Scientist: The target is hydroxypyruvate isomerase from Planctomycetota, or possibly one domain of it: MQIAASTRSLWDLSFSAACGQLQDLGFDKVEIWINGQFDQLKAAQIVQNQDSVLATFRDASRLSPVAIFLEEEVSSDDFQAIVNFAKQLRIPQITIEASPLGTPFNSEIDRLKERNVMCREESIQLSILTKTGLLSEDPHTAVELCQAVKGLGITLDPSYFMCTPKGEVQFDVVFPHVMHAHLRDTSKTEMQVPAGLGEIDYNRIIASLRHEGYDRTLTVDLLPKTMEGEERHLEMRKLRLLLESLL

The starting design is a 72-residue minibinder: MRKGGNRLPTKEEVEEIIEKTKELIQDPKKALIIILLLKPGEATLDEIEDLFYDYAERNPEKLEAIEAFFNS

Modelled complex:
């Protein structure tokens, strides 16, 4: 298993500054976060100015890009541009969100099959994020989507199973399908707390992933607008050191 | 412990903090995080002291011993 950090953890920095700061915090691997609601990096910039974004990334740090988190819905043509961007950086993993609750399952399967074909043609693993409010909020539904879409994986975010409106949810059924992970500390009432004050059982999660033969990425991922400044930097160092100690 | 501040702990201070962590921090995850931050260059004495006081907020019976350690 390898450790990366998401640029989402530094949501308020420019893309260049976020990459530099992750390197300064002791990371050597990065997940590139894309979200059109934030100024750091938008899908439209990659669609319209891909070479400029590539140059910016290459100049900003010596980080190895290991994943993309596309946290916005885009057209099929725009998704193809994201796949081309991943290919240029030799990124083997893309996480997207599942559709919102209430989306018909067959419509979701058709959407995911189309995007999965585009990724598989470039040898890129596509995964859906486990997240409250989406079809993937229920662990059994997330598994059903993976069973219906051959080769689709799960990006496990255990916080969205611990801190739910209806209480903690057992999610052991997802482990055979996990291809990527987003990690922070969480309590039953708060999605993000300082590491050491939460209830995420990192030992159990890592042991379960090892049991499945998981040799992929563990990504430190702080939620936007939750921590800033030196508190955020210390938080990321704590999580890096904790995950390193468990590997 | 004396001479807290925005500086890195000395080797002697690291040893003292390890012993106090084992004595006072009963939560294994919190204890491990404190010990990991004692690796060279990772945290200042102020940052480590803050982790002990964060623990005391949830474990008020430990507060007096924690204050005695960092104010001695």
């Amino acid at each position: 298993m390898q450790i990366a950090a998401s640029t989402r953890s530094l949501w308020d920095l420019s893309f260049s500054a976020a990459c530099g700061q992750l390197q300064d915090l002791g990371f050597d691997k990065v997940e590139i976060w894309i979200n059109g609601q934030f100024d750091q990096l938008k899908a439209a910039q990659i669609v319209q100015n891909q070479d400029s974004v590539l140059a910016t990334f290459r100049d900003a740090s010596r980080l190895s890009p290991v994943a993309i988190f596309l946290e916005e819905e885009v057209s099929s043509d725009d998704f193809q541009a994201i796949v081309n961007f991943a290919k240029q950086l030799r990124i083997p993993q893309i996480t997207i969100e599942a559709s919102p609750l209430g989306t018909p399952f067959n419509s979701e399967i058709d959407r995911l099959k189309e995007r999965n074909v585009m990724c598989r043609e470039e040898s890129i693993q596509l995964s859906i994020l486990t997240k409250t409010g989406l079809l993937s909020e229920d662990p059994h539904t997330a598994v059903e989507l993976c069973q219906a879409v051959k080769g689709l994986g799960i990006t496990l975010d255990p916080s969205y199973f611990m801190c739910t409106p209806k209480g903690e949810v057992q999610f052991d059924v997802v482990f055979p399908h996990v291809m990527h992970a987003h990690l922070r500390d969480t309590s039953k009432t708060e999605m993000q707390v300082p590491a050491g004050l939460g209830e995420i059982d990192y030992n159990r999660i890592i042991a379960s992933l090892r049991h499945e033969g998981y040799d992929r990425t563990l990504t430190v991922d702080l939620l936007p607008k939750t921590m800033e400044g030196e508190e955020r930097h210390l938080e990321m160092r704590k999580l890096r050191l904790l995950l390193e100690s468990l590997l | 412990m004396r001479k807290g501040g925005n500086r890195l702990p000395t080797k002697e201070e690291v040893e003292e903090i390890i012993e106090k962590t084992k004595e006072l921090i009963q939560d294994p995850k919190k204890a491990l995080i404190i010990i990991l931050l004692l690796k060279p260059g990772e945290a200042t004495l102020d940052e480590i002291e803050d982790l002990f006081y964060d623990y005391a907020e949830r474990n008020p019976e430990k507060l007096e011993a924690i204050e005695a350690f960092f104010n001695s």

How does it sit?

Colleague: Every structure and binding effect here is computed, not measured. The binder's second helix lays L32, I33, L36 and L37 against a target helix carrying L234, K238, L241 and L242. Binder K29 and K30 meet the target loop around G196, while binder E42 and E47 form salt bridges with target R240 and R237, respectively.

Scientist: Estimate whether K30F improves, impairs, or maintains binding.

Colleague: It likely improves it greatly. Like the lysine, the phenylalanine rests on target G196 and L197. A flat, nonpolar ring plausibly covers glycine backbone and a leucine better than a flexible, charged chain does. Binder L51 also gains contact with target L234. This becomes the working design.

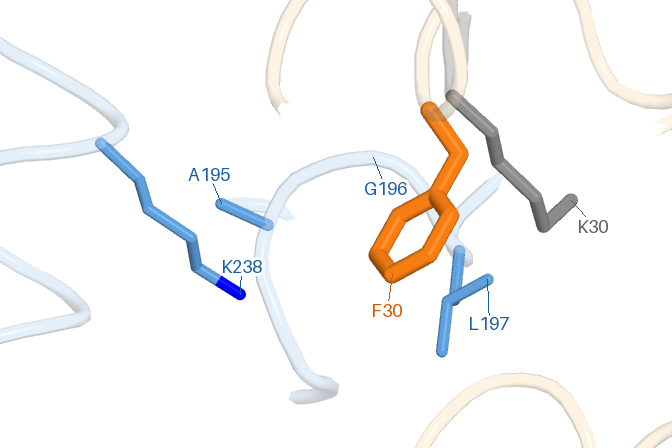
K30F beside target A195, G196, L197 and K238, with the old side chain gray, the new one orange and target residues blue. Here and below, any dashes link polar atoms that lie close in one sampled model; the text follows the consensus of the predictions, so the two can differ.

Scientist: Does E47R improve binding to the target?

Colleague: No, predicted binding is much worse. This third-helix position still touches target L234, but the salt bridge to target R237 is gone. Putting a positive charge beside that arginine probably turns attraction into repulsion. E47 stays.

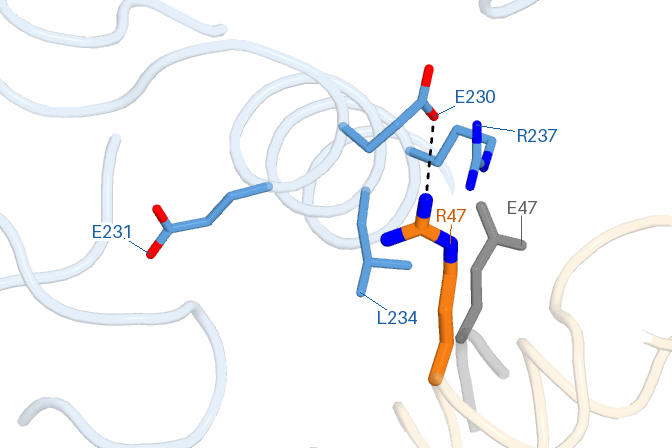
E47R with target E230, E231, L234 and R237.

Scientist: Should I expect F30L together with E47D to boost binding?

Colleague: No, expect a decline. Leucine keeps contact with target G196 but loses L197, and the shorter aspartate keeps the negative charge without bridging to target R237. Both may lack reach, though their effects can't be separated here. Neither is kept.

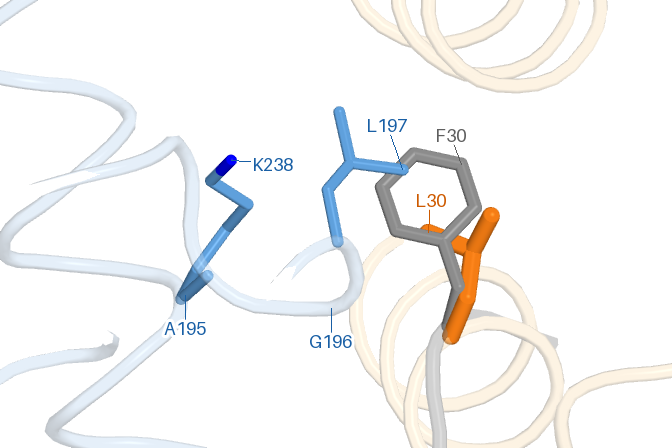
F30L with target A195, G196, L197 and K238.

Scientist: In your opinion, does E47Y push affinity up or down?

Colleague: Far down, by prediction. Tyrosine lies against target L234 but cannot replace the salt bridge to R237, and binder L37 loses its own contact with L234. Together with the arginine result, this suggests the acid matters, so E47 remains.

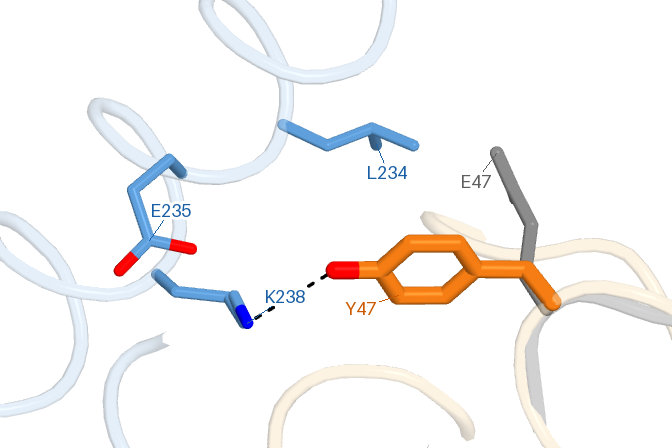
E47Y with target L234, E235 and K238, the old binder superimposed on the new pose.

Scientist: After A43Y, does binding go down?

Colleague: Yes, it is predicted to fall sharply. This loop alanine only grazes target R237, whereas tyrosine presses against both R237 and L234. However, neighboring binder E42 loses its backbone hydrogen bond to target R237, its salt bridge with R240 and its contact with L241. The ring seems to displace more than it supplies, and A43 stays.

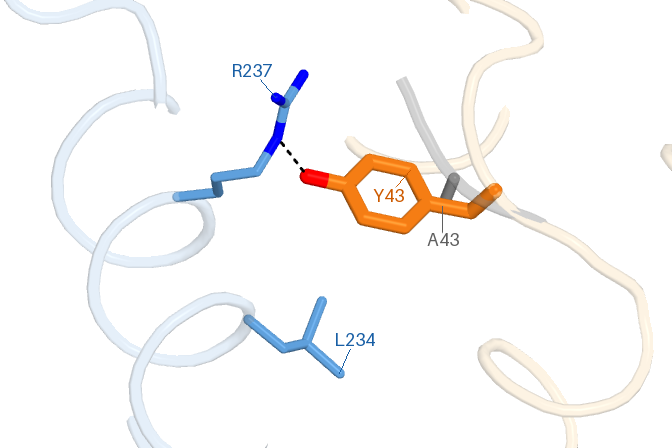
A43Y with target L234 and R237.

Scientist: Quick check on D54L: gain, loss, or wash?

Colleague: A predicted wash. The third-helix aspartate touches target P194 and sits near another negative charge, target E235. Leucine keeps P194, removes the like-charge pairing and adds contact with target L197. That sounds favorable, so the contacts don't explain the flat result. The working design is unchanged.

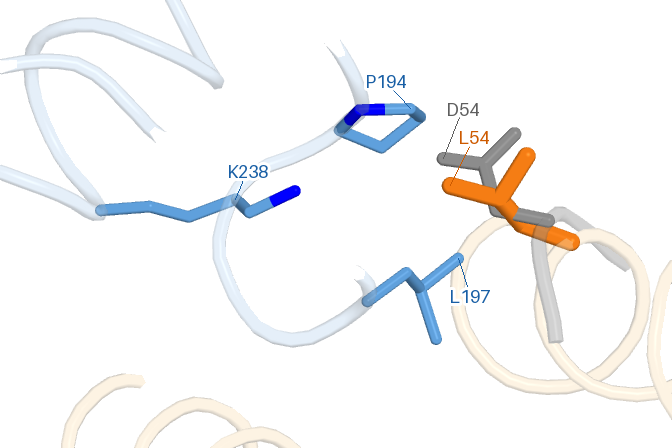
D54L with target P194, L197 and K238.

Scientist: What's your estimate for L37S: does it improve, impair, or maintain binding?

Colleague: It likely impairs it severely. From the second helix, leucine fits among target L234, K238 and L241, while serine only brushes L241. Two leucines and the hydrocarbon stem of a lysine make a greasy patch, which a small polar residue presumably leaves unfilled. L37 stays.

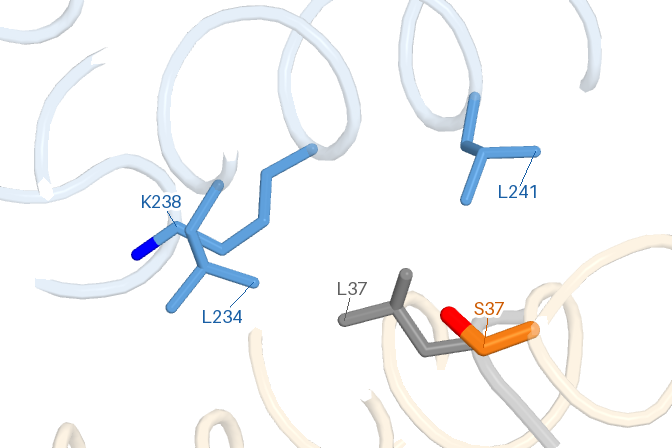
L37S with target L234, K238 and L241.

Scientist: Does D27Y combined with Y55K improve binding?

Colleague: No, the pair makes modelled binding worse. The loop aspartate at 27 lightly touches target G196, and tyrosine there finds no lasting contact. In the third helix, lysine at 55 leans on target L197, which the old tyrosine hardly reaches. These contacts don't reveal which substitution costs more, and both are dropped.

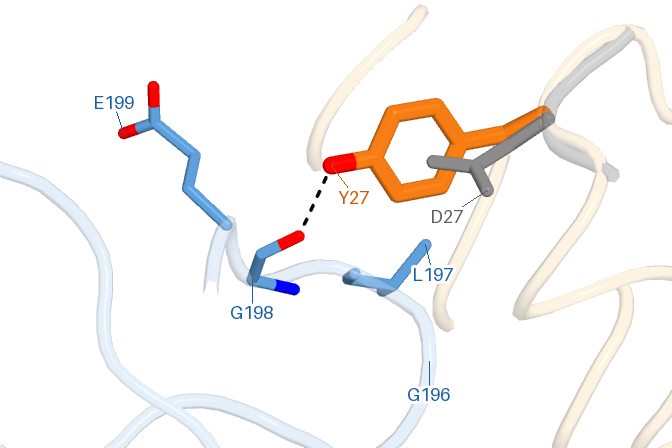
D27Y with target G196, L197, G198 and E199.

Scientist: Should I expect a boost from L36E?

Colleague: No, expect weaker binding. Glutamate touches the same target residues, L241 and S245, but brings a charge against a nonpolar side chain, where giving up water is probably costly. Next door in the second helix, binder L37 also loses contact with target K238. L36 is retained.

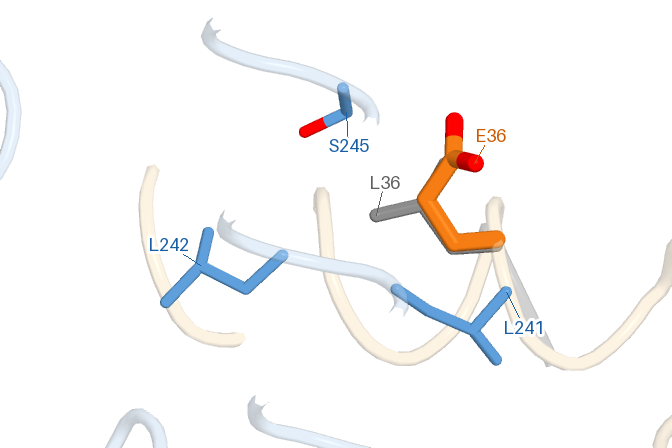
L36E with target L241, L242 and S245.

Scientist: Which way do you think D54Q pushes affinity?

Colleague: Up, in the prediction. Glutamine keeps contact with target P194 and replaces the like-charge pairing with hydrogen bonds to target E235 and K238. Its amide can both donate and accept, which suits an acid beside a lysine. Since leucine also removes the charge without benefit, those bonds may make the difference. D54Q joins the working design.

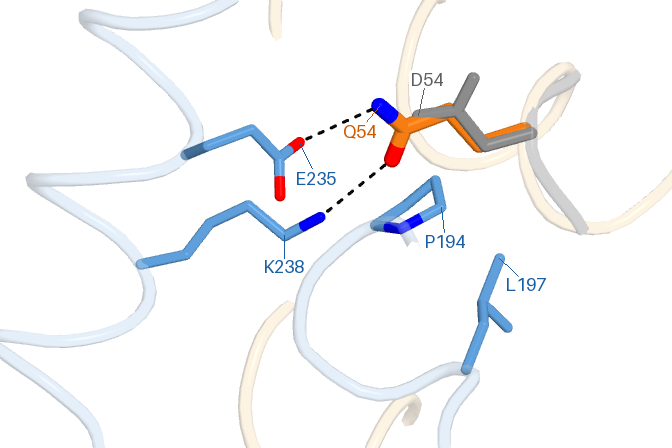
D54Q with target P194, L197, E235 and K238.

Scientist: Does binding drop after F30S?

Colleague: Yes, it is expected to drop. Serine makes a hydrogen bond to the backbone of target G196 but gives up the ring's packing against G196 and L197. Covering this loop appears to be worth more than that polar bond, so F30 stays.

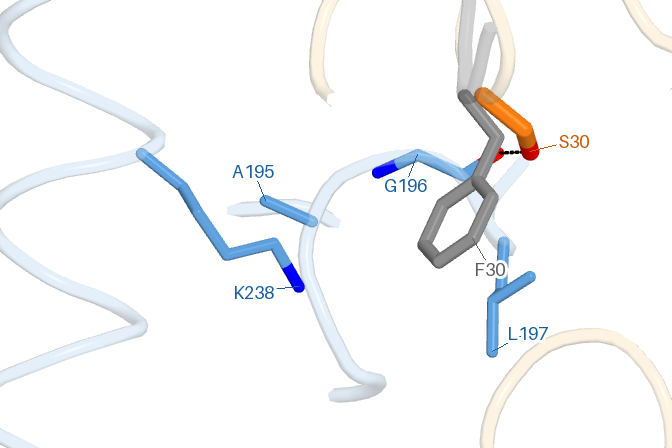
F30S with target A195, G196, L197 and K238.

Scientist: A sanity check on I33L: gain, loss, or wash?

Colleague: A computed loss. Both isomers reach from the second helix to target A195, K238 and L242, so the contacts offer no explanation. Isoleucine branches closer to the backbone and may simply fit this space better. I33 is kept.

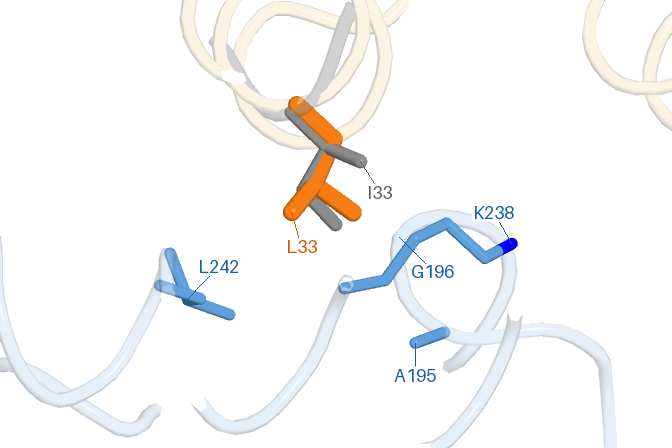
I33L with target A195, G196, K238 and L242.

Scientist: Estimate whether R58Y helps, harms, or maintains binding.

Colleague: It likely maintains it. The third-helix arginine forms a salt bridge with target E190 and touches V193 and L197. Tyrosine gives up the bridge and settles against target P194 and L197, apparently an even trade. The working design keeps R58.

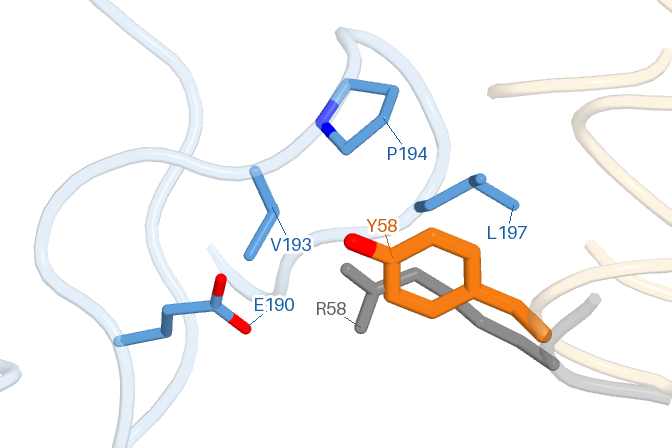
R58Y with target E190, V193, P194 and L197.

Scientist: Do D27N and P40A together improve binding?

Colleague: Yes, predicted binding improves. Asparagine turns a glancing contact with target G196 into a hydrogen bond to its backbone. In the second helix, alanine meets target L241, whereas proline has no consistent partner. Either substitution could be responsible. The gain comes even though binder Q54 loses its hydrogen bonds and binder R58 its salt bridge. Both substitutions are carried forward.

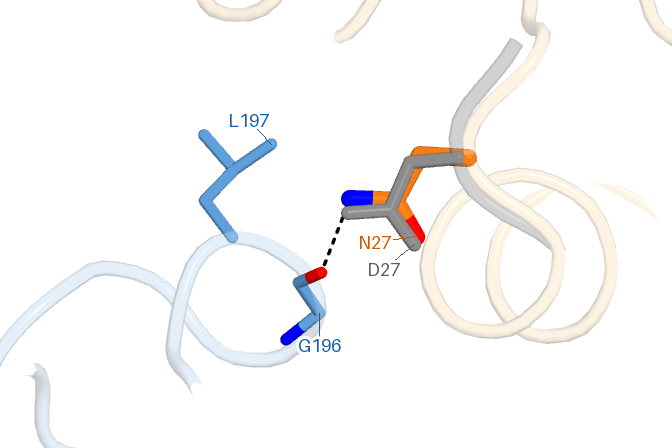
D27N with target G196 and L197.

Scientist: Should I expect Q54E plus R58Y to boost binding?

Colleague: No, expect little change. Glutamate keeps target P194 and adds contact with L197 and a salt bridge to K238, but it puts negative charge back near target E235. Those effects may cancel. Tyrosine touches target L197, as the arginine does. Neither substitution is adopted.

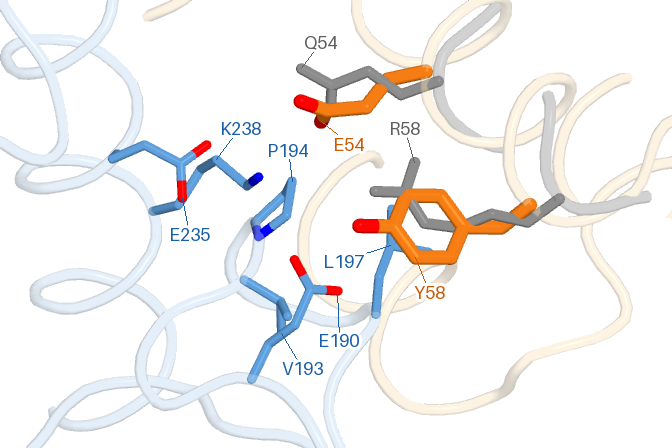
Q54E and R58Y with target E190, V193, P194, L197, E235 and K238.

Scientist: What's your view of K29L: affinity up or down?

Colleague: Neither direction, the prediction suggests. The second-helix lysine forms a salt bridge with target D185 and hydrogen bonds to the backbone of G198 and I200. Leucine loses these but still lies against target G196, Y202 and L242. Perhaps the polar bonds only repay the cost of taking lysine's charge out of water. K29 stays.

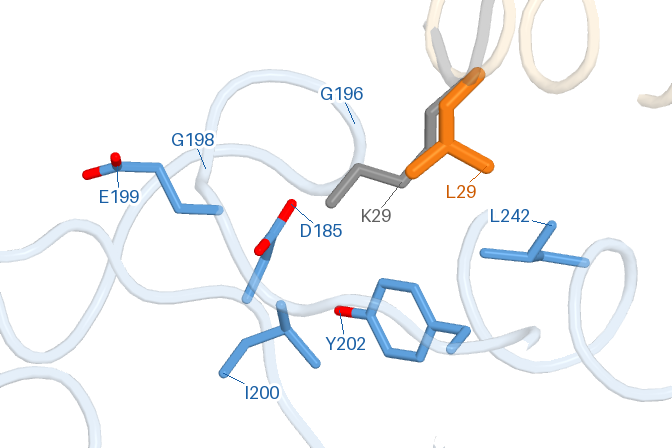
K29L with target D185, G196, G198, E199, I200, Y202 and L242.

Scientist: With Q54Y, does binding go down?

Colleague: Yes, modelled binding goes down. Glutamine rests on target P194, while tyrosine loses that contact and only skims target L197 and E231. Binder E47 also ends up near the like charge of target E230. The ring may be too bulky to sit where the other side chains do, and Q54 is kept.

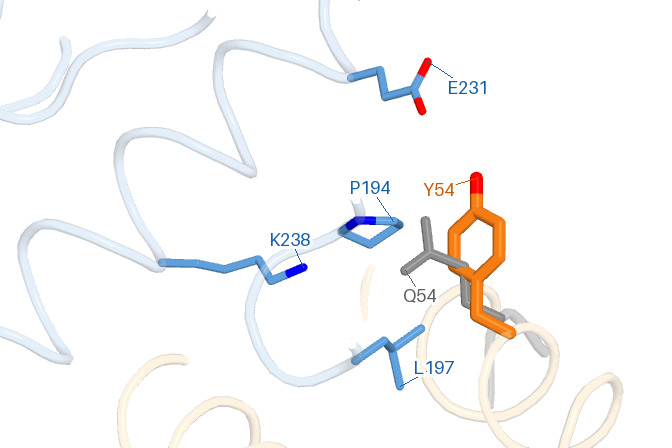
Q54Y with target P194, L197, E231 and K238.

Scientist: Which design comes out best overall?

Colleague: The one carrying D27N, K30F, P40A and D54Q. It is predicted to bind far better than the start, and its interface is modelled with confidence: MRKGGNRLPTKEEVEEIIEKTKELIQNPKFALIIILLLKAGEATLDEIEDLFYQYAERNPEKLEAIEAFFNS

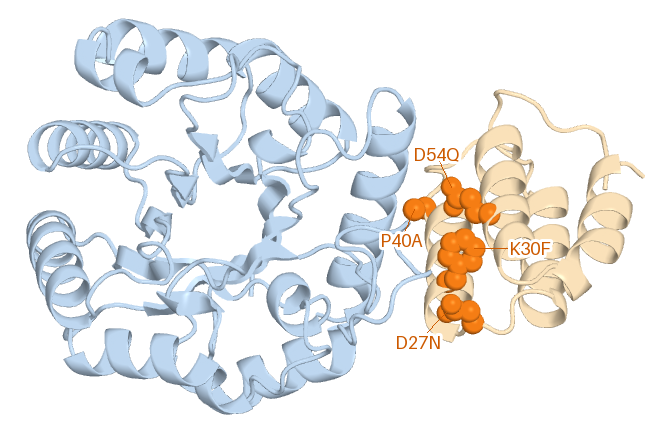
The whole final complex, with the target pale blue, the binder pale orange and side chains that differ from the start as orange spheres.

Scientist: So what does this target want from a binder?

Colleague: The predictions favor a nonpolar face on the binder's second helix: a phenylalanine ring at 30 over target G196 and L197, isoleucine rather than leucine at 33, and leucines at 36 and 37 around target L241. Beside that face, they favor glutamate at 47 to pair with target R237, and a small residue at 43, which seems to leave binder E42 free to reach target R237 and R240.

Toward the edges, glutamine at binder position 54 is preferred to aspartate, though glutamate looks tolerable, and asparagine at 27 with alanine at 40 is favored as a pair. Binder positions 29 and 58 accept leucine and tyrosine, respectively, so not every salt bridge appears essential. The predictions argue against bulky rings at 43 or 54, serine at 30 or 37, lysine at 30, an acid at 36, and giving up the glutamate at 47.